Mutational analysis of a minibinder against a bacterial C_GCAxxG_C_C family protein

The starting design was a 91-residue minibinder that rested its first and third helices against the target, a bacterial C_GCAxxG_C_C family protein. All structures and changes in binding described here were computed from modelled interfaces, not measured.

Target sequence: MSDQARRARELFREGFSCSQAVFTPYAVEAGLPPETALKLSQVLGGGMSHLGLTCGAVTGALLVLSLNFGRTRAEDKAAKELTYALAGKFVQRFTEKFGSINCSDLIGCSLKTPQGLALATEHDLFQKFCTGYVEEACRLLDEIIKEGRGKQ

Starting design: SKEEIEFFKELFVRRAKIRIERLFLMIKEDNVKGFTKDIERIKVKYVVKFLKVFKDGEVDVEEFFEVLEEFDREADELRKKILEKKEKKKQ

Predicted complex (target, then binder):
Amino acid sequence: MSDQARRARELFREGFSCSQAVFTPYAVEAGLPPETALKLSQVLGGGMSHLGLTCGAVTGALLVLSLNFGRTRAEDKAAKELTYALAGKFVQRFTEKFGSINCSDLIGCSLKTPQGLALATEHDLFQKFCTGYVEEACRLLDEIIKEGRGKQ
Amino acid sequence: SKEEIEFFKELFVRRAKIRIERLFLMIKEDNVKGFTKDIERIKVKYVVKFLKVFKDGEVDVEEFFEVLEEFDREADELRKKILEKKEKKKQ
């Protein structure tokens, strides 16, 4: 698909979390060291540290939007509003396609229980399902970043 | 095993419920009622297909994921049709 989606898929296949896979290619393009990008995004995997909360592909994408559009001054209302609007679009479009942004919903099992996590690991559910979430997150990001740059 | 069968049944139900509920919400919010039968058809179709996957008290994991992928693809195709009709209503 896109170069960034391909790089994200490669990172995910290497064993990095979905959050690391989505965030890192865009972060490196923006000038962050690869090691810093990987460290910053790691804990968001497994729906925030395997708690099954917000999907790492989504949280990784939100970090990308912050990196591209986020304010660095508290009084920058325009940057704050644009960044929140773009994040809202991302969440809306991702939810419209997949029905949820929660990792447990997207996988189909509770990751908080030992049994759920063990079976998800045994059947490689993260690779089976989250590759598609990673790829779509990147596709949506490319569209939304283009839209956001047209409004700056 | 019985634990593995229950796990995959719950996995299907949880994923399918979210996708089907989202489709119904899409047509409720925009009053695009013509798709109600299409959504219910997908729902029934895949309940039947998944029942066959669990035949004889066993689960064929490969077949389970093949049917699940088919469900995901068909649900996504319907979602796109609903969005297309919503875009035409806005014009």

Binder helix 1 made most of the contacts. Its E4, F7 and F8 lay against the target's helical patch around L119, H123 and L125. Binder L11, R14 and R15 gathered around the target's G108 loop, while I18 and R22 reached toward target G99 and E96. From helix 3, binder F65 and L68 covered target F129, V61 met H123, and R79 lay near K97. Each design below was made from, and compared with, the best so far (the incumbent). All mutations were in the binder.

Design 1. E10R, L11I and R14E were combined in helix 1. E10 had grazed target G108, L11 had contacted G108 and F129, and R14 had lain against S104 and G108 while forming a salt bridge with D105. The design was predicted to bind worse and was dropped. It could not be placed reliably on the target. A glutamate facing D105 may have been repelled, although the three effects could not be separated.

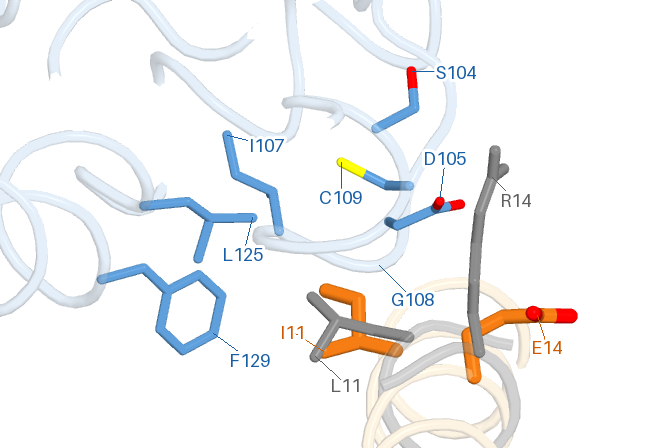
L11I and R14E near target D105, G108 and F129, with old side chains in gray, new ones in orange and target residues in blue. In every panel, a dashed line is a polar contact in that particular model; the discussion ignores those that don't recur across predictions.

Design 2. L11V and R14T shortened the side chains that had met target F129, G108 and D105, and K86R altered a helix 3 residue with no consistent target contact. The set was predicted to be beneficial and became the incumbent. V11 still touched F129, and T14 stayed against D105 and G108 without the salt bridge. R86 formed a salt bridge with target E96, and binder F7 reached A120. Smaller side chains may have let the helix settle against the glycine loop, but the new ion pair could also have accounted for the gain.

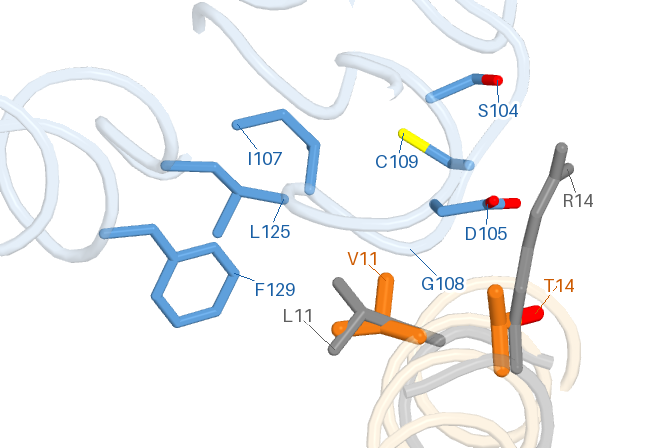
L11V and R14T beside target D105, G108 and F129.

Design 3. F8H replaced a ring resting against target H123, and I18L reshaped a side chain touching G99 and D105. The pair was predicted to be strongly deleterious and was discarded. No dependable binding mode emerged. Histidine is more polar than phenylalanine and leucine branches farther from the backbone than isoleucine, so either might have disturbed the fit.

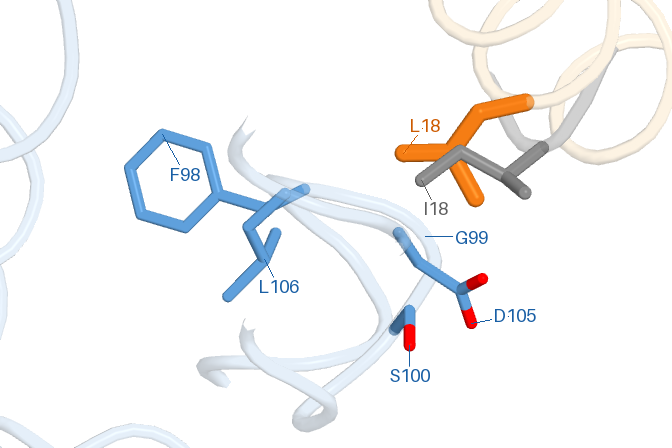
I18L near target G99, S100 and D105.

Design 4. F7L was paired with R15Q. F7 had spanned target C109, L119, A120 and L125, while R15 had hydrogen-bonded to the L106 backbone and Y133 and lain along I107 and F129. This design was predicted to bind worse and was not kept. L7 retained only C109 and L119. Q15 hydrogen-bonded to the backbone of L106 and I107 and still touched F129, but lost Y133. Both replacements probably lacked the reach of the originals.

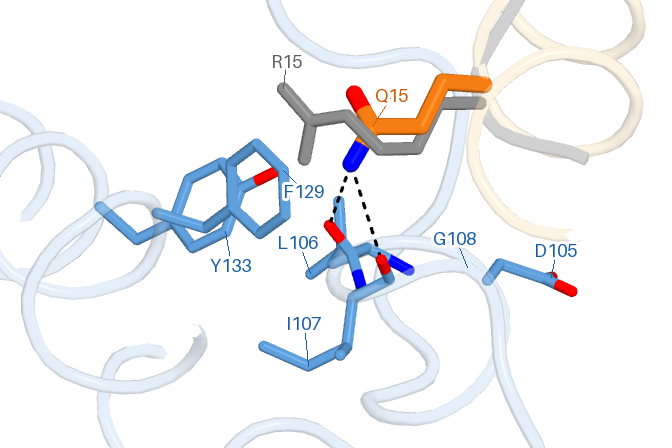
R15Q among target L106, I107, F129 and Y133.

Design 5. E10Q removed a charge beside target C109, and I18T placed a small polar residue where isoleucine had touched G99 and D105. The design was predicted to bind better, and both mutations were carried forward. Q10 only brushed G108, while T18 sat against G99 and S100. Threonine keeps isoleucine's branching with less bulk, which may have suited this polar loop, though neither mutation was isolated here.

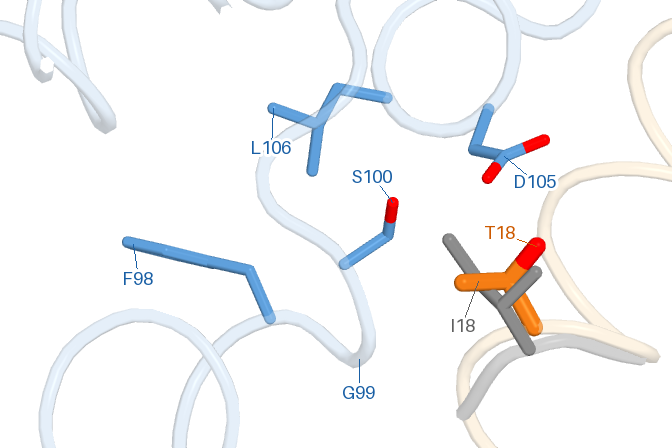
I18T beside target G99, S100 and D105.

Design 6. R15F alone replaced the arginine that had hydrogen-bonded to the target's L106 backbone and Y133 and contacted I107, G108 and F129. It was predicted to be strongly deleterious and was rejected. F15 touched only F129. Binder R19 picked up hydrogen bonds to Y133 and the F98 backbone, but F7 lost target A120 and R22 lost T95. The site appeared to need a long hydrogen-bond donor, which a phenyl ring cannot provide.

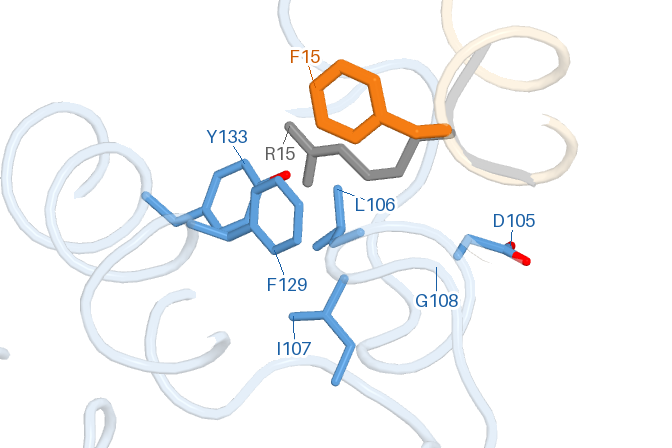
R15F near target L106, F129 and Y133.

Design 7. E4S shortened a residue that had hydrogen-bonded to target H123 close to the like-charged E122, and R15E reversed the charge of the arginine bridging L106 and Y133. The design was predicted to bind far worse, so the incumbent stood. Its position on the target was uncertain. Given design 6, R15E was the likelier cause, since a carboxylate cannot donate a hydrogen bond to a backbone carbonyl.

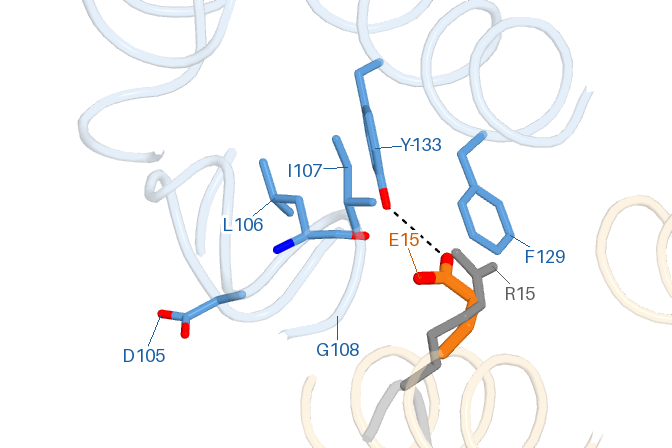
R15E near target D105, L106 and Y133.

Design 8. V11K put a long, charged side chain in place of the valine touching target F129. The mutation was predicted to be strongly deleterious and was not retained. Modelling gave no trustworthy complex. Lysine would probably have been crowded and poorly solvated among the surrounding nonpolar target residues.

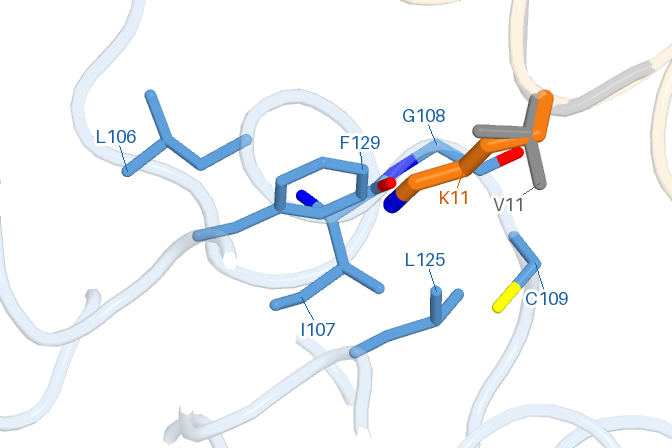
V11K, laid onto the earlier design's pose, near target I107, G108, L125 and F129.

Design 9. E4Q neutralized the glutamate that had hydrogen-bonded to target H123 near E122. It was predicted to be neutral, and E4 stayed. Q4 kept the hydrogen bond without the like-charge pairing, suggesting that any repulsion at this edge had cost little.

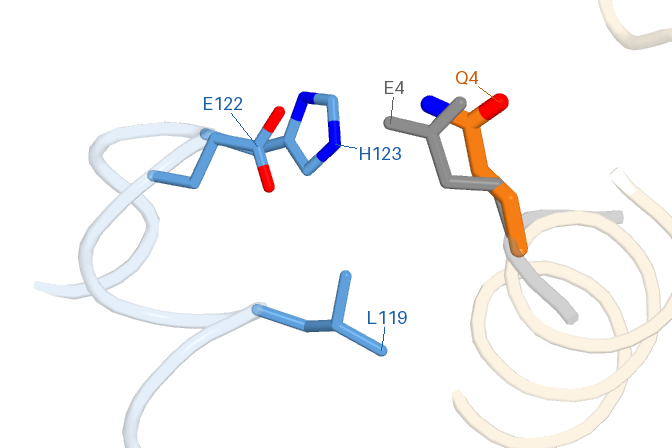
E4Q beside target E122 and H123.

Design 10. L68E introduced an acid in helix 3 where leucine had contacted target F129. The mutation was predicted to be beneficial and joined the incumbent. E68 still lay against F129, presumably through its methylene groups, while binder E3 gained contact with target L119 and V11 regained G108. A small shift of the whole binder may have helped, but the contacts did not explain why glutamate was preferred.

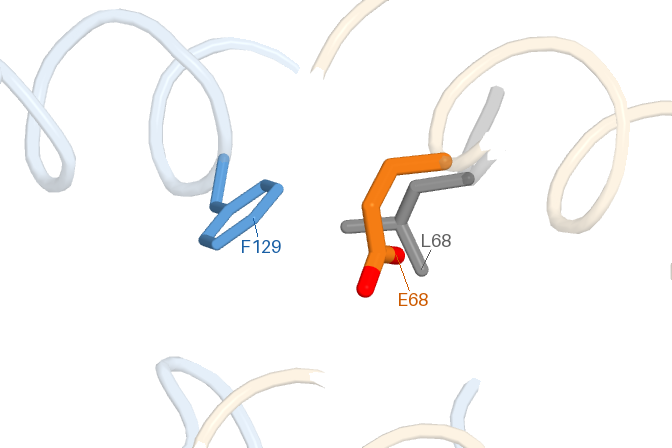
L68E beside target F129.

Design 11. Q10E restored the original residue at a position that only skimmed target G108. The reversion was predicted to be neutral, and Q10 was retained. E10 made glancing contact with G108, C109 and S110. This indifference suggested that I18T had supplied the gain in design 5.

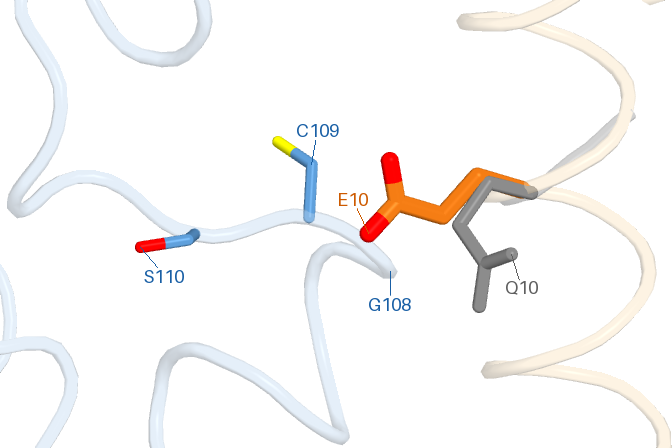
Q10E near target G108, C109 and S110.

Design 12. E4K, A16S and R22E were introduced together. E4 had hydrogen-bonded to target H123, A16 had made no lasting target contact, and R22 had lain across T95, E96 and G99. The combination was predicted to be neutral and was not adopted. K4 touched H123 without the hydrogen bond, S16 stayed off the target, E22 kept the arginine's contacts, and binder M26 came against E96. Unless opposing effects cancelled, charge mattered little at positions 4 and 22.

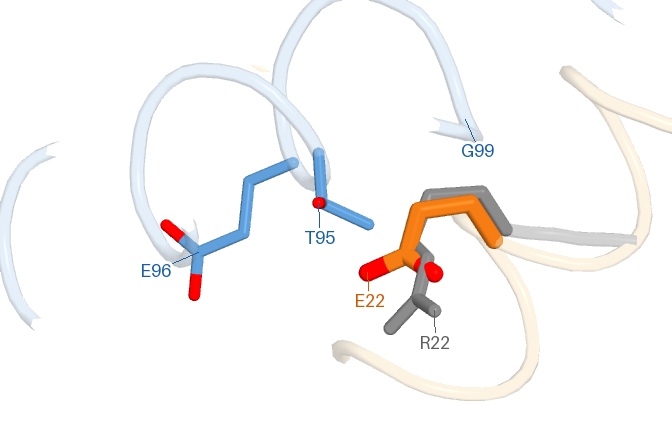
R22E beside target T95, E96 and G99.

Design 13. R22N shortened the residue lying across target T95, E96 and G99, and M26E altered one that had just reached E96. The pair was predicted to be deleterious and was set aside. N22 hydrogen-bonded to the E96 backbone and touched G99 but lost T95, while E26 remained marginal. Binder R19 lost its hydrogen bond to the target's K97 backbone and its contact with F98, and the salt bridge from R86 to E96 disappeared. Either the shorter residue or the added acid near E96 may have unsettled this end of the interface.

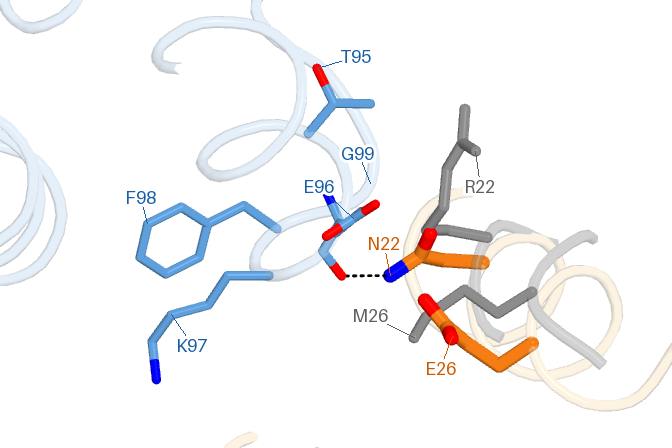
R22N and M26E near target T95, E96, K97 and G99.

Design 14. F65R and E68D were made in helix 3, where F65 had covered target L125, K128 and F129 and E68 had touched F129. The design was predicted to bind much worse and was abandoned. R65 contacted only the like-charged K128. D68 still met F129, but binder E3 lost target L119. Exchanging hydrophobic cover for charge repulsion was the likely cause, although D68 may have contributed.

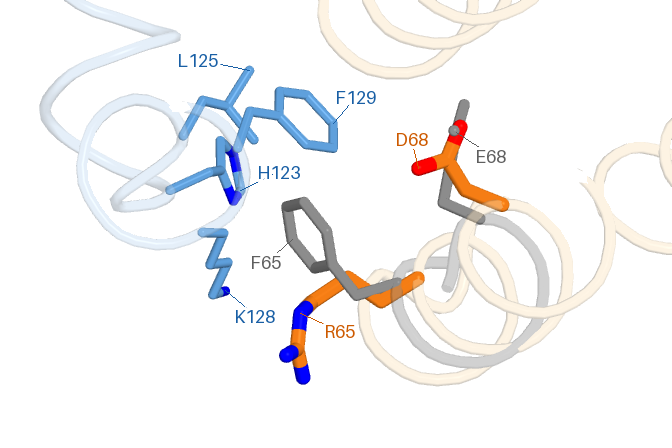
F65R and E68D near target L125, K128 and F129.

Design 15. V11N, T18Y and F65Y were combined. V11 had touched target G108 and F129, T18 had touched G99, and F65 had covered L125, K128 and F129. Together they were predicted to be strongly deleterious, leaving the incumbent in place. No credible arrangement of the complex was obtained. Polar groups at positions 11 and 65, or a large ring against the G99 loop, could each have been responsible.

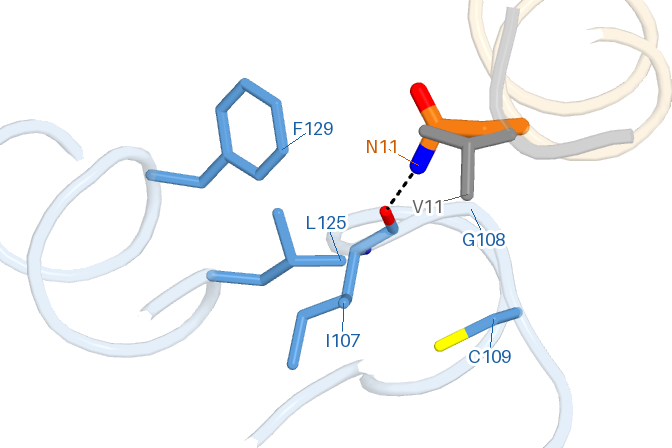
V11N near target G108, L125 and F129.

Design 16. V61E and R79F changed helix 3, where V61 had made only slight contact with target H123 and R79 had lain against the like-charged K97. The design was predicted to bind better and became the incumbent. E61 rested against H123 and hydrogen-bonded to it, and F79 lay along target E96 and K97. Binder R15 added contact with target L106, although D76 lost a salt bridge with K97. The new hydrogen bond and the relief of repulsion were both plausible contributors.

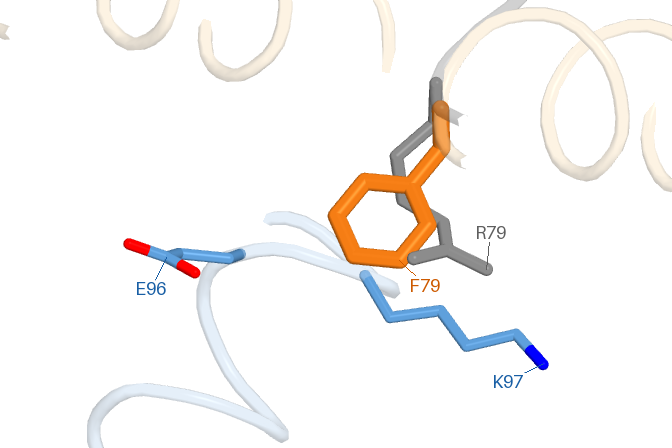
R79F beside target E96 and K97.

Design 17. R22M replaced the arginine lying across target T95, E96 and G99 with a long, uncharged residue. It was predicted to be neutral, and R22 remained. M22 preserved those contacts, and binder M26 came against E96. With designs 12 and 13, this suggested that length mattered more than charge here.

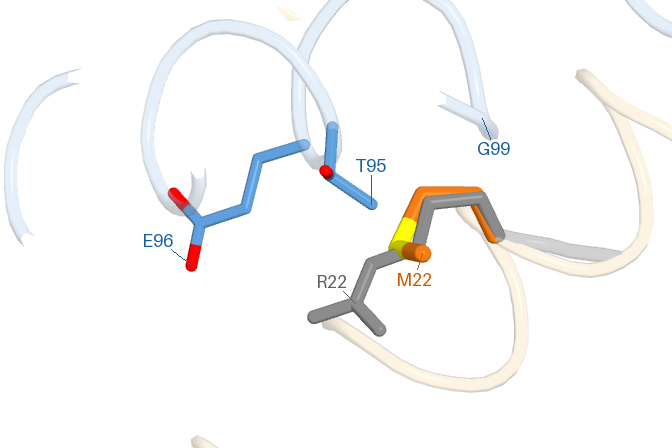
R22M beside target T95, E96 and G99.

Design 16 was the best overall, carrying E10Q, L11V, R14T, I18T, V61E, L68E, R79F and K86R. It was predicted to bind far better than the starting design, with a confidently modelled interface.

Final design: SKEEIEFFKQVFVTRAKTRIERLFLMIKEDNVKGFTKDIERIKVKYVVKFLKVFKDGEVDEEEFFEVEEEFDREADELFKKILEKREKKKQ

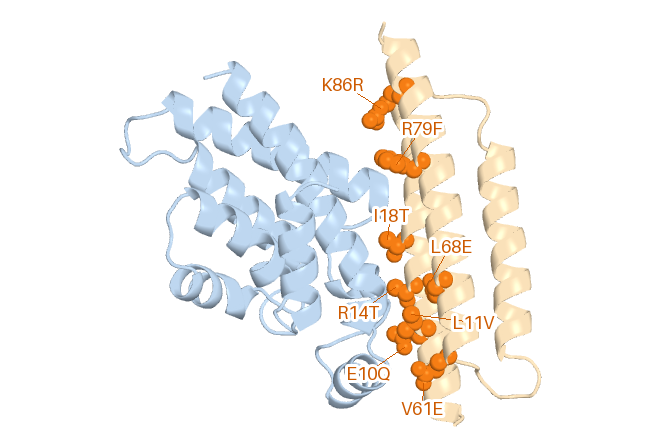
The final complex, with the target in pale blue, the binder in pale orange and side chains that differ from the start as orange spheres.

The predictions favored a binder built around R15, whose long side chain hydrogen-bonded to the target's L106 backbone and Y133, with a small nonpolar residue at position 11 against target F129. Phenylalanines at binder positions 7, 8 and 65 covered the patch from target L119 to F129, and threonines at 14 and 18 suited the G108 and G99 loops. In helix 3, the favored residues were glutamates at 61 and 68, against target H123 and F129, and phenylalanine at 79 and arginine at 86, toward target K97 and E96. Apart from those at 11, 15 and 68, these preferences rested on combined mutations. Binder positions 4, 10 and 22 tolerated changes of charge, with 22 apparently needing length. The predictions argued against replacing R15 or putting lysine at 11 and, less conclusively, against polar residues at 8, 11 or 65, bulk at 18, and positive charges facing target K97 or K128.